Researcher: The target is a VanZ family protein from unclassified Candidatus Aminicenantes.

Target sequence: MSALKRFMNYFLPPLLLMALIFPMGNRALGSSRLREIFAAVFLWLAPHASEQTISLAYVILRKTSHFMSYGLLAFLFYRAFRGGRGPFWSKRTGFLAASAAIAYGFLDELLQTFVPSRIGSPFDWAIDTAGVLTSIALLAWMCARRDRAAAALSAGKP

Starting binder: MSIFEDTIKLYAAYFKFFFNFFKYILVNKSKGSGGSDEEKKEVKEELEEAADEFMELMLKLLDDDE

In silico complex, binder last:
């Protein structure tokens, strides 16, 4: 595989997600139009829902999207830094991936402080960080179990 | 398959998991009107399937592509 093809395979996916997270996390999900669309769909599914219930569901949607987006970013960084080599789990690779995703979340939050139409929040960065750490913890568990199974087969152990 | 297709599938699995997680929360909050035992079981099974699909795609993407 050529160096360009390896770069596109491993590093393009997290870079594209970073480009999506920046506008999605700040304006697209917080716009009044998205909330109106969400409310209409929600009332179509639950006609007796109060405005308070709709608002709570929308906040949950926003917070979940932050959590999941940064969790995905951490995974894509992990895949990129592993480079398709070695055991599925490496503490060094996990640390690098988590650090990169958390640093991006911090940078994103810092840059939003300079945008007059956006209210920066340390709480959003905390949610982003929680998503990263949860994803890396899940990866550690899943990959370590796969590596132990592969090692047992190679050693001839049942 | 290309990394582009697998990444799109992972993103779709992520949204499917998110959608089913949100649906599960709504069903549990509406216990008196929409919380039949069969509906809760169906929604839980859908959420578990979405989670398994997401995790399987994560492991597939980590596998070395020759």
């Amino acid at each position: 595989m050529s160096a360009l093809k390896r770069f596109m395979n491993y590093f393009l996916p997290p870079l594209l997600l970073m480009a999506l997270i920046f506008p999605m996390g700040n304006r697209a999900l917080g716009s009044s139009r998205l909330r109106e669309i969400f409310a209409a769909v929600f009332l179509w599914l639950a006609p007796h829902a109060s405005e308070q219930t709709i608002s709570l569901a929308y906040v949950i949607l926003r917070k979940t999207s932050h959590f999941m987006s940064y969790g995905l970013l951490a995974f894509l960084f992990y895949r990129a830094f592993r480079g398709g080599r070695g055991p599925f789990w490496s503490k060094r690779t996990g640390f690098l991936a988590a650090s990169a995703a958390i640093a991006y979340g911090f940078l994103d939050e810092l840059l939003q402080t300079f945008v007059p139409s956006r209210i920066g929040s340390p709480f959003d960065w905390a949610i982003d960080t929680a998503g990263v750490l949860t994803s890396i913890a899940l990866l550690a568990w899943m990959c370590a179990r796969r590596d132990r199974a592969a090692a047992a087969l190679s050693a001839g152990k049942p | 398959m290309s990394i582009f297709e697998d990444t799109i599938k992972l993103y779709a699995a992520y949204f499917k998991f998110f959608f089913n997680f949100f649906k599960y929360i709504l069903v549990n909050k509406s216990k008196g009107s929409g919380g039949s035992d069969e509906e809760k079981k169906e929604v839980k099974e859908e959420l578990e399937e979405a989670a398994d699909e997401f995790m399987e795609l994560m492991l597939k993407l980590l596998d070395d592509d020759e």

Modeller: All the structures and binding effects here come from computation, and none has been measured.

Researcher: The first trial changes binder Phe18 to Met, Lys29 to Met and Leu62 to Ala. I claim it is predicted to bind better than the starting design. Agree or disagree?

Modeller: Disagree; it's predicted to be about equal, so the starting design stays as the parent, the best so far. Ala62 gives up leucine's packing on target Tyr78 and Arg79, but reaches Phe88 and keeps the backbone hydrogen bond to Arg82. Met18 moves from target Leu61 and Thr64 to Ser65 and Met68, while Met29 finds a hydrophobic patch around target Phe42. Gains and losses may cancel.

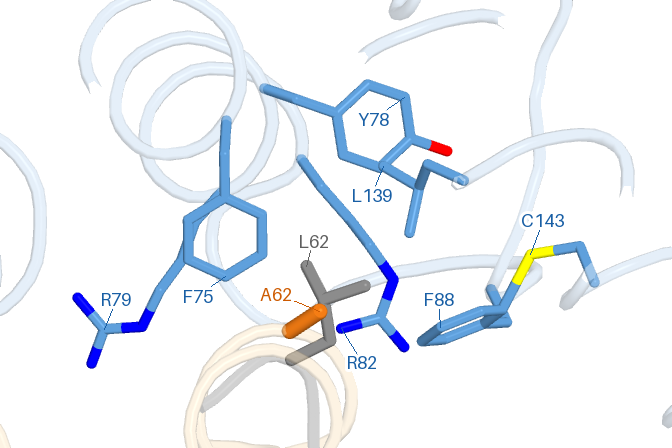
Leu62 to Ala near target Phe75, Tyr78, Arg79 and Phe88, with the old side chain gray, the new one orange and target residues blue. Throughout, dashed lines are the polar contacts of just the one model drawn; some don't hold up in repeat predictions, and the text doesn't count them.

Researcher: Do Ile3 to Tyr, Phe18 to Tyr and Glu56 to Gln weaken or strengthen the modelled grip?

Modeller: Neither; it is essentially unchanged, and the parent stays. Tyr18's hydroxyl allows new hydrogen bonds to target Thr64, Ser65 and the Leu61 backbone. Tyr3 loses the contact with target Arg79, and position 56 stays off the interface. Buried polar groups must shed water, which may be why the new bonds bring no net gain.

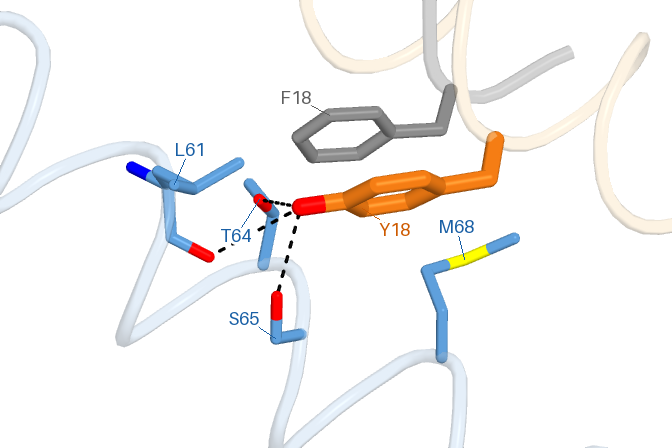
Phe18 to Tyr beside target Leu61, Thr64, Ser65 and Met68.

Researcher: Suppose Leu10 to Gly, Tyr14 to Val and Leu62 to Phe were present. Would you expect a poorer binder?

Modeller: Yes, a poorer one is predicted, and we drop it. No reliable bound arrangement emerges. In the parent, Leu10 rests on target Leu72 and Phe75, Tyr14 hydrogen-bonds to target Ser65 and Ser69, and Leu62 sits against target Phe75, Tyr78 and Arg79. All these sites change at once, and glycine also tends to destabilize helices, so the cause is unclear.

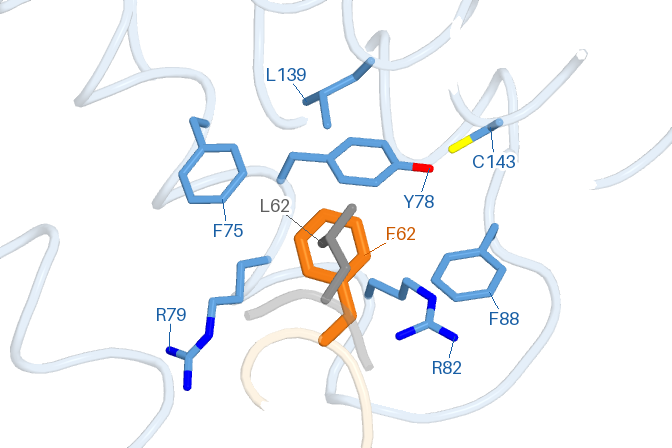
Leu62 to Phe near target Phe75, Tyr78, Arg79 and Arg82.

Researcher: Weaker or stronger in prediction: the binder with Phe17 to Met, Leu59 to Val and Leu61 to Trp?

Modeller: Neither, so the parent stands. The binder shifts on the target. Position 17 trades target Met68 for Met142, and position 59 trades Met142 for Phe88. The large Trp61 keeps target Phe75 and Arg79 and adds Leu76, but the first helix loses contacts elsewhere, possibly offsetting that.

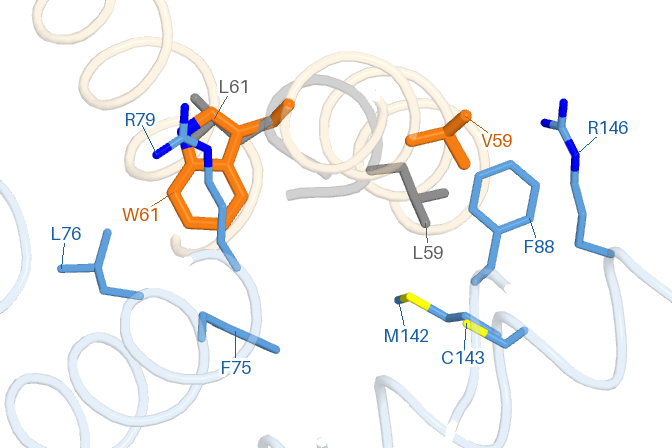
Leu61 to Trp and Leu59 to Val near target Phe75, Leu76, Phe88 and Met142.

Researcher: Is predicted binding lost with Tyr11 to Phe, Asp64 to Ala and Asp65 to Phe?

Modeller: Yes, it declines, and the replacements are discarded. The variant has no dependable docked position. In the parent, Tyr11 lies on target Leu72, while the two aspartates in the tail make little or no contact. Removing their charges might matter, but the contacts don't explain the decline.

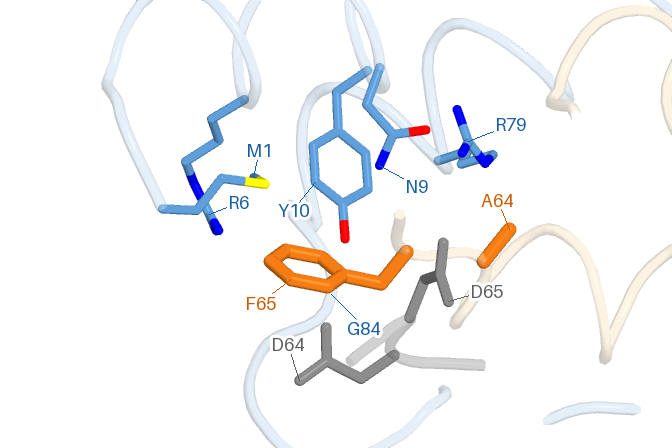
Asp64 to Ala and Asp65 to Phe near target Arg6, Asn9, Tyr10 and Arg79.

Researcher: I claim that Leu59 to Phe alone improves on the parent's predicted binding. Do you agree?

Modeller: I agree, it's predicted to bind better and becomes the parent. Leu59, on the second helix, touches only target Met142. Phenylalanine keeps that and adds Phe88, Cys143 and Arg146, so its broad ring seems to fill a site that leucine leaves partly empty. The binder also shifts, bringing its Phe4 onto target Pro13 and Leu16 and its Thr7 onto target Leu76, while some other first-helix contacts lapse.

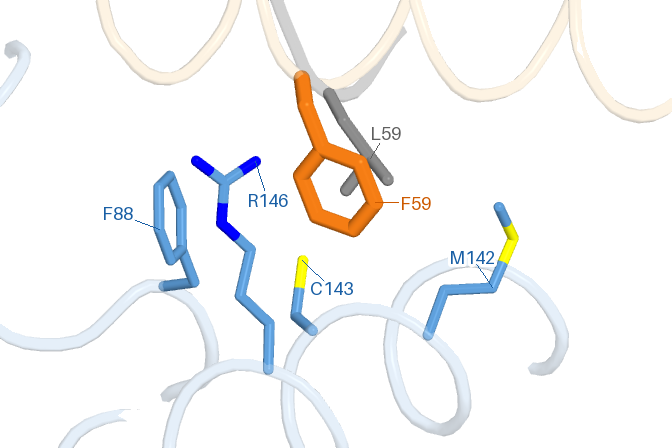
Leu59 to Phe among target Phe88, Met142, Cys143 and Arg146.

Researcher: What do Ile3 to Val, Met55 to Gln and Glu66 to Arg do to the modelled grip?

Modeller: They strengthen it, and all are carried forward. Val3 only grazes target Arg79, where isoleucine packs against it. Gln55 lies on target Met142 as methionine does, and position 66 has no lasting contact either way. Binder Phe18 gains target Leu138, but these small changes don't identify the source of the improvement.

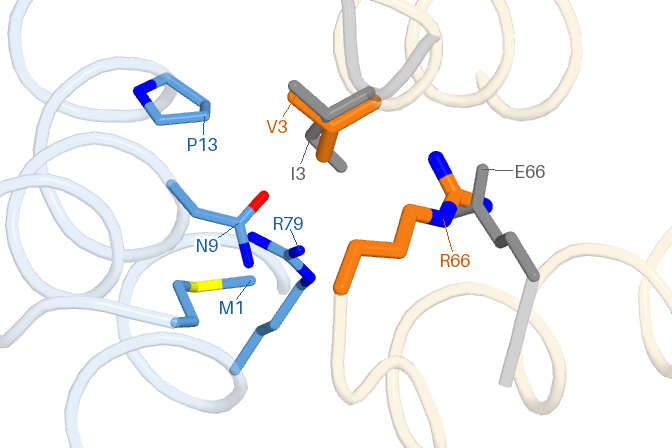
Ile3 to Val and Glu66 to Arg near target Met1, Asn9, Pro13 and Arg79.

Researcher: Suppose we had Phe18 to Met, Phe22 to Gly and Asp63 to Ser. Would predicted binding be poorer?

Modeller: No, about as good as before, and the parent is kept. Met18 largely gives up the ring's contacts with target Phe67, Met68, Thr134 and Leu138, and Ser63 eases away from target Phe88. Position 22 is already off the interface. Binder Phe15 picks up target Met68, which may compensate.

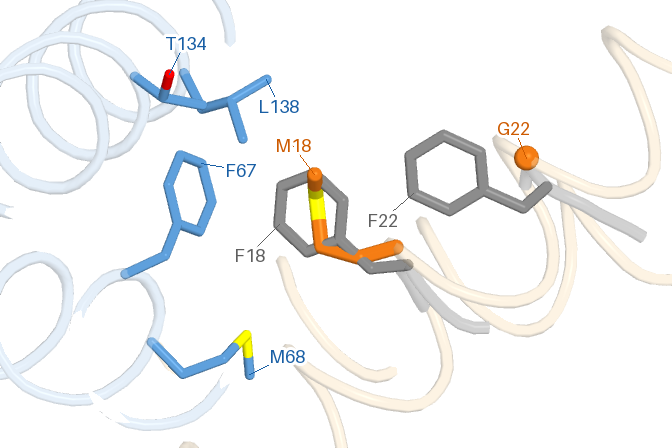
Phe18 to Met and Phe22 to Gly, with target Phe67, Met68, Thr134 and Leu138.

Researcher: With only Tyr11 to Phe, is predicted binding weaker or stronger?

Modeller: Neither, and Tyr11 stays. Removing the hydroxyl costs a hydrogen bond to target Ser69, but the ring still lies on target Met68 and Leu72. That suggests the hydrogen bond adds little.

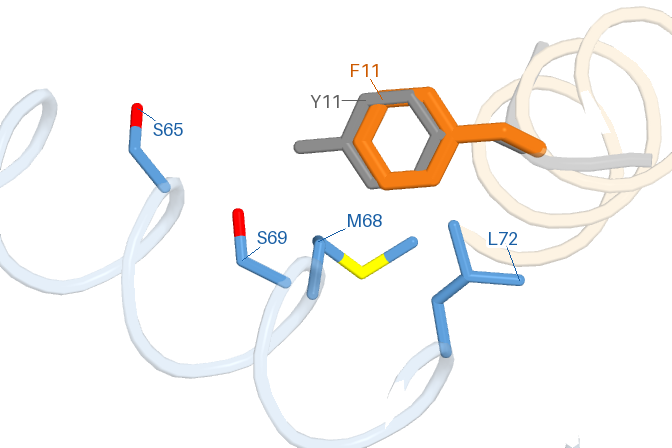
Tyr11 to Phe beside target Ser65, Met68, Ser69 and Leu72.

Researcher: Is modelled binding lost with Val3 to Met, Phe54 to Lys and Leu62 to Phe?

Modeller: Yes, it falls sharply, so these are dropped. No trustworthy complex forms. Lysine puts a charge where Phe54 covers the hydrophobic target Met142, and Phe62 may crowd leucine's site among target Phe75, Tyr78, Arg79 and Phe88. Either could contribute; Val3 has only glancing contacts to lose.

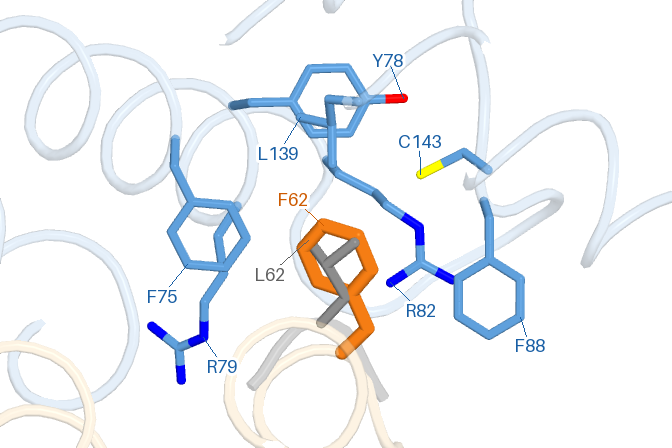
Leu62 to Phe among target Phe75, Tyr78, Arg79 and Phe88.

Researcher: My claim is that Phe54 to Trp, Gln55 to Gly and Leu62 to Trp give a better predicted binder. Agree or disagree?

Modeller: Disagree; it's predicted to bind worse, and the parent stays. Again the binder can't be placed reliably. Both Phe54 and Gln55 touch target Met142 in the parent, and glycine removes a side chain there. Every trial so far with a ring at 62 has fared worse, which suggests limited room, though other replacements always come along.

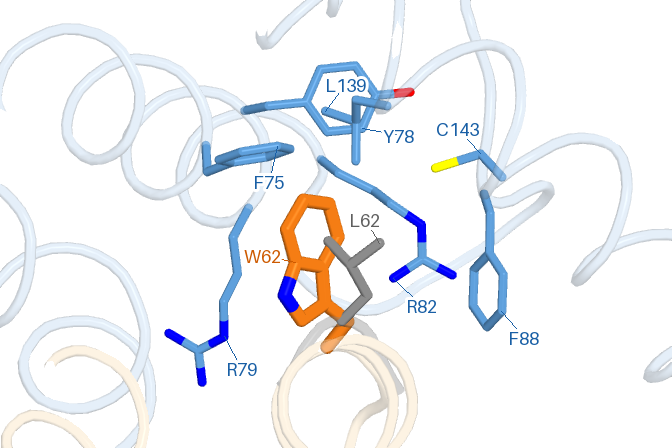
Leu62 to Trp among target Phe75, Tyr78, Arg79 and Phe88.

Researcher: Does binder Met1 to Ser weaken or strengthen the predicted grip?

Modeller: It strengthens it, giving a new parent. Neither residue makes lasting contact with the target, and binder Phe18 loses target Leu138, so the contacts offer no explanation. Serine often caps the start of a helix well, but that is only a possibility here.

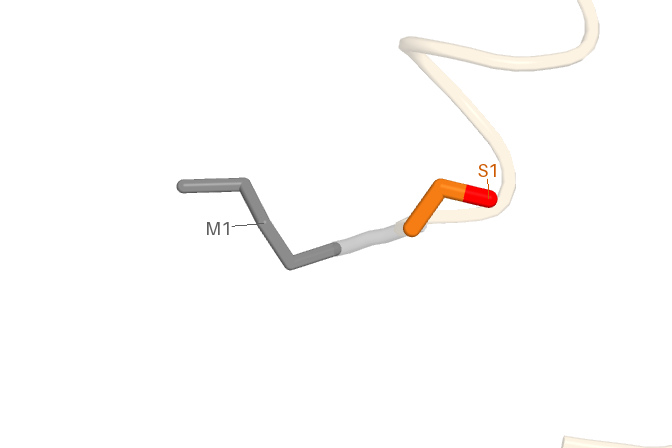
Met1 to Ser, with the old binder laid onto the new pose and no target residue close enough to draw.

Researcher: Suppose the binder carried Gln55 to Phe, Phe59 to Trp and Asp64 to Phe. Would it be expected to bind more poorly?

Modeller: Yes, more poorly in prediction, so we keep the parent. Phe55 still touches target Met142, Trp59 meets the same target residues as phenylalanine, and Phe64 settles on target Asn9. Binder Phe54, however, loses Met142. The larger rings may crowd that patch, although the lost charge at 64 could also matter.

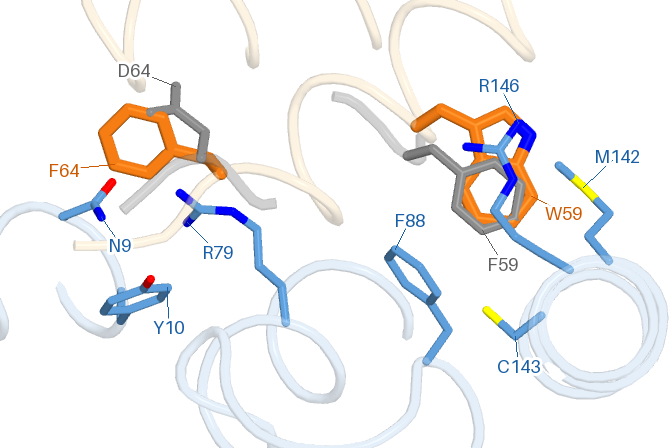
Phe59 to Trp and Asp64 to Phe, with target Asn9, Phe88, Met142 and Arg146.

Researcher: Weaker or stronger in prediction: Tyr11 to Phe on the current parent?

Modeller: Neither, once more, and it isn't adopted. The hydrogen bond to target Ser69 goes, the packing on target Met68 and Leu72 remains, and binder Phe15 gains Met68. The hydroxyl again looks dispensable.

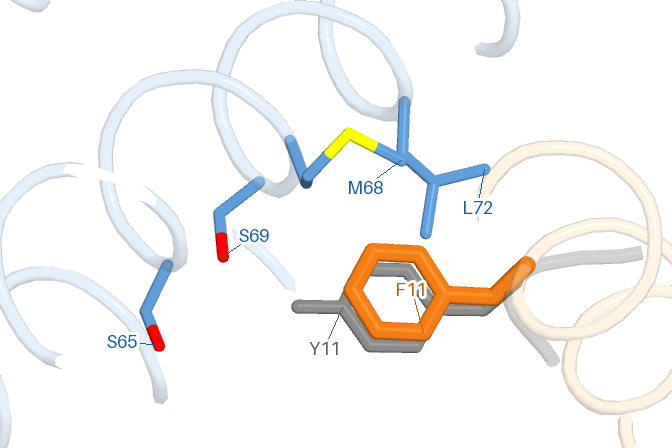
Tyr11 to Phe near target Met68, Ser69 and Leu72.

Researcher: Is predicted binding lost with Thr7 to Ile, Tyr14 to Phe and Arg66 to Asp?

Modeller: Yes, it declines, and the parent stands. Ile7 keeps target Leu72 and Leu76, Phe14 adds target Leu138 to Met68, and Asp66 brushes target Asn9. Binder Glu48 even gains a salt bridge to target Arg145. But binder Phe4 loses target Leu12, and Phe18 loses target Phe67 and Met68, so the first helix may sit less well.

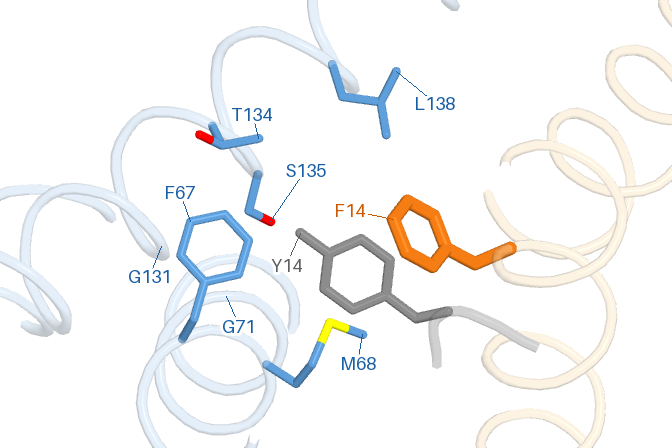
Tyr14 to Phe near target Phe67, Met68, Thr134 and Leu138.

Researcher: I claim Leu10 to Phe, Phe15 to Gln and Asp63 to Ser improve predicted binding. Agree or disagree?

Modeller: Agree, it's predicted to be better, and this becomes the parent. Phe10 spans target Leu72 and Phe75, where leucine reaches only Phe75. Gln15 rests on target Met68, which Phe15 merely skims, and Ser63 loosens the contact with target Phe88. Fuller coverage of the hydrophobic surface is a plausible reason, but no replacement is isolated.

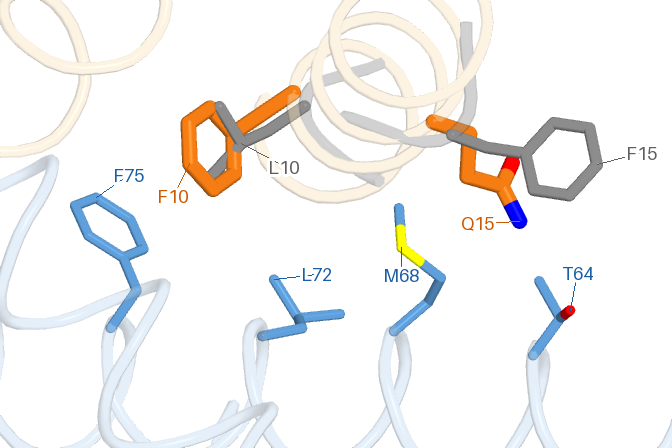
Leu10 to Phe and Phe15 to Gln beside target Thr64, Met68, Leu72 and Phe75.

Researcher: Do Tyr11 to Phe, Phe54 to Tyr and Arg66 to Tyr weaken or strengthen the modelled grip?

Modeller: They strengthen it, and all are kept. Phe11 swaps hydrogen bonds to target Ser69 for packing, and retains Met68 and Leu72. Tyr54 reaches target Leu138 as well as Met142, while Tyr66 makes only light contacts. Tyr11 to Phe alone is neutral in earlier parents, so the gain may come from the others or from the combination.

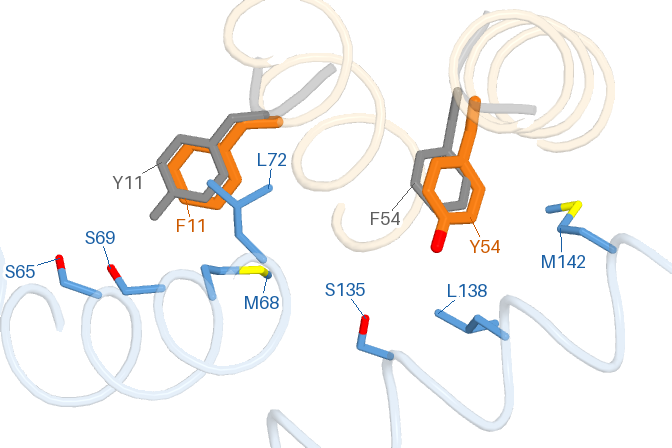
Tyr11 to Phe and Phe54 to Tyr near target Met68, Ser69, Leu72, Leu138 and Met142.

Researcher: Which design is best overall, and what does this target want?

Modeller: That last variant, which is predicted to bind far better than the start, with a confidently modelled interface.

Final binder: SSVFEDTIKFFAAYQKFFFNFFKYILVNKSKGSGGSDEEKKEVKEELEEAADEYQELMFKLLSDDY

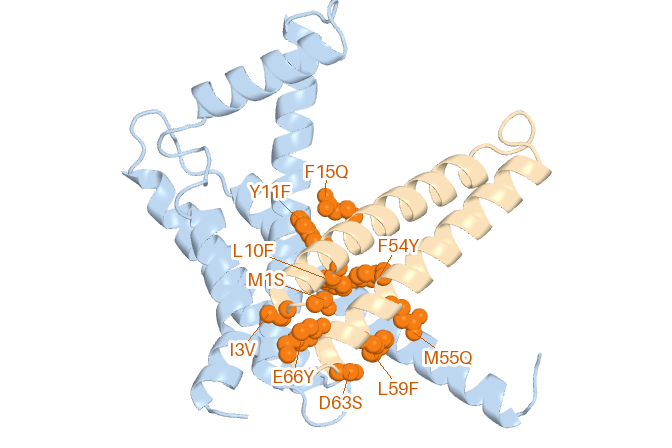
The final complex, with the target pale blue, the binder pale orange and side chains that differ from the start as orange spheres.

Modeller: The predictions favor two helices covering a mostly hydrophobic surface. On the binder's first helix, they favor aromatic rings: Phe4 on target Leu12, Pro13 and Leu16, Phe10 on target Leu72 and Phe75, and Phe11, Tyr14 and Phe18 around target Met68. Position 11 needs no hydroxyl, and 18 seems to tolerate methionine.

On the second helix, the clearest preference is phenylalanine at 59, against target Phe88, Met142, Cys143 and Arg146. Binder Tyr54 and Met58 also cover target Met142, while Leu61 and Leu62 pack on target Phe75 and make backbone hydrogen bonds to target Arg79 and Arg82, respectively. At the edge, polar side chains suit target Arg145, which forms a salt bridge with binder Asp52 and a hydrogen bond with Gln55.

The predictions argue against rings at 62, lysine at 54, glycine at 10 or 55, extra bulk at 55 and 59 together, and hydrophobic replacements for Asp64. Each of those warnings comes from combined replacements, so all are tentative.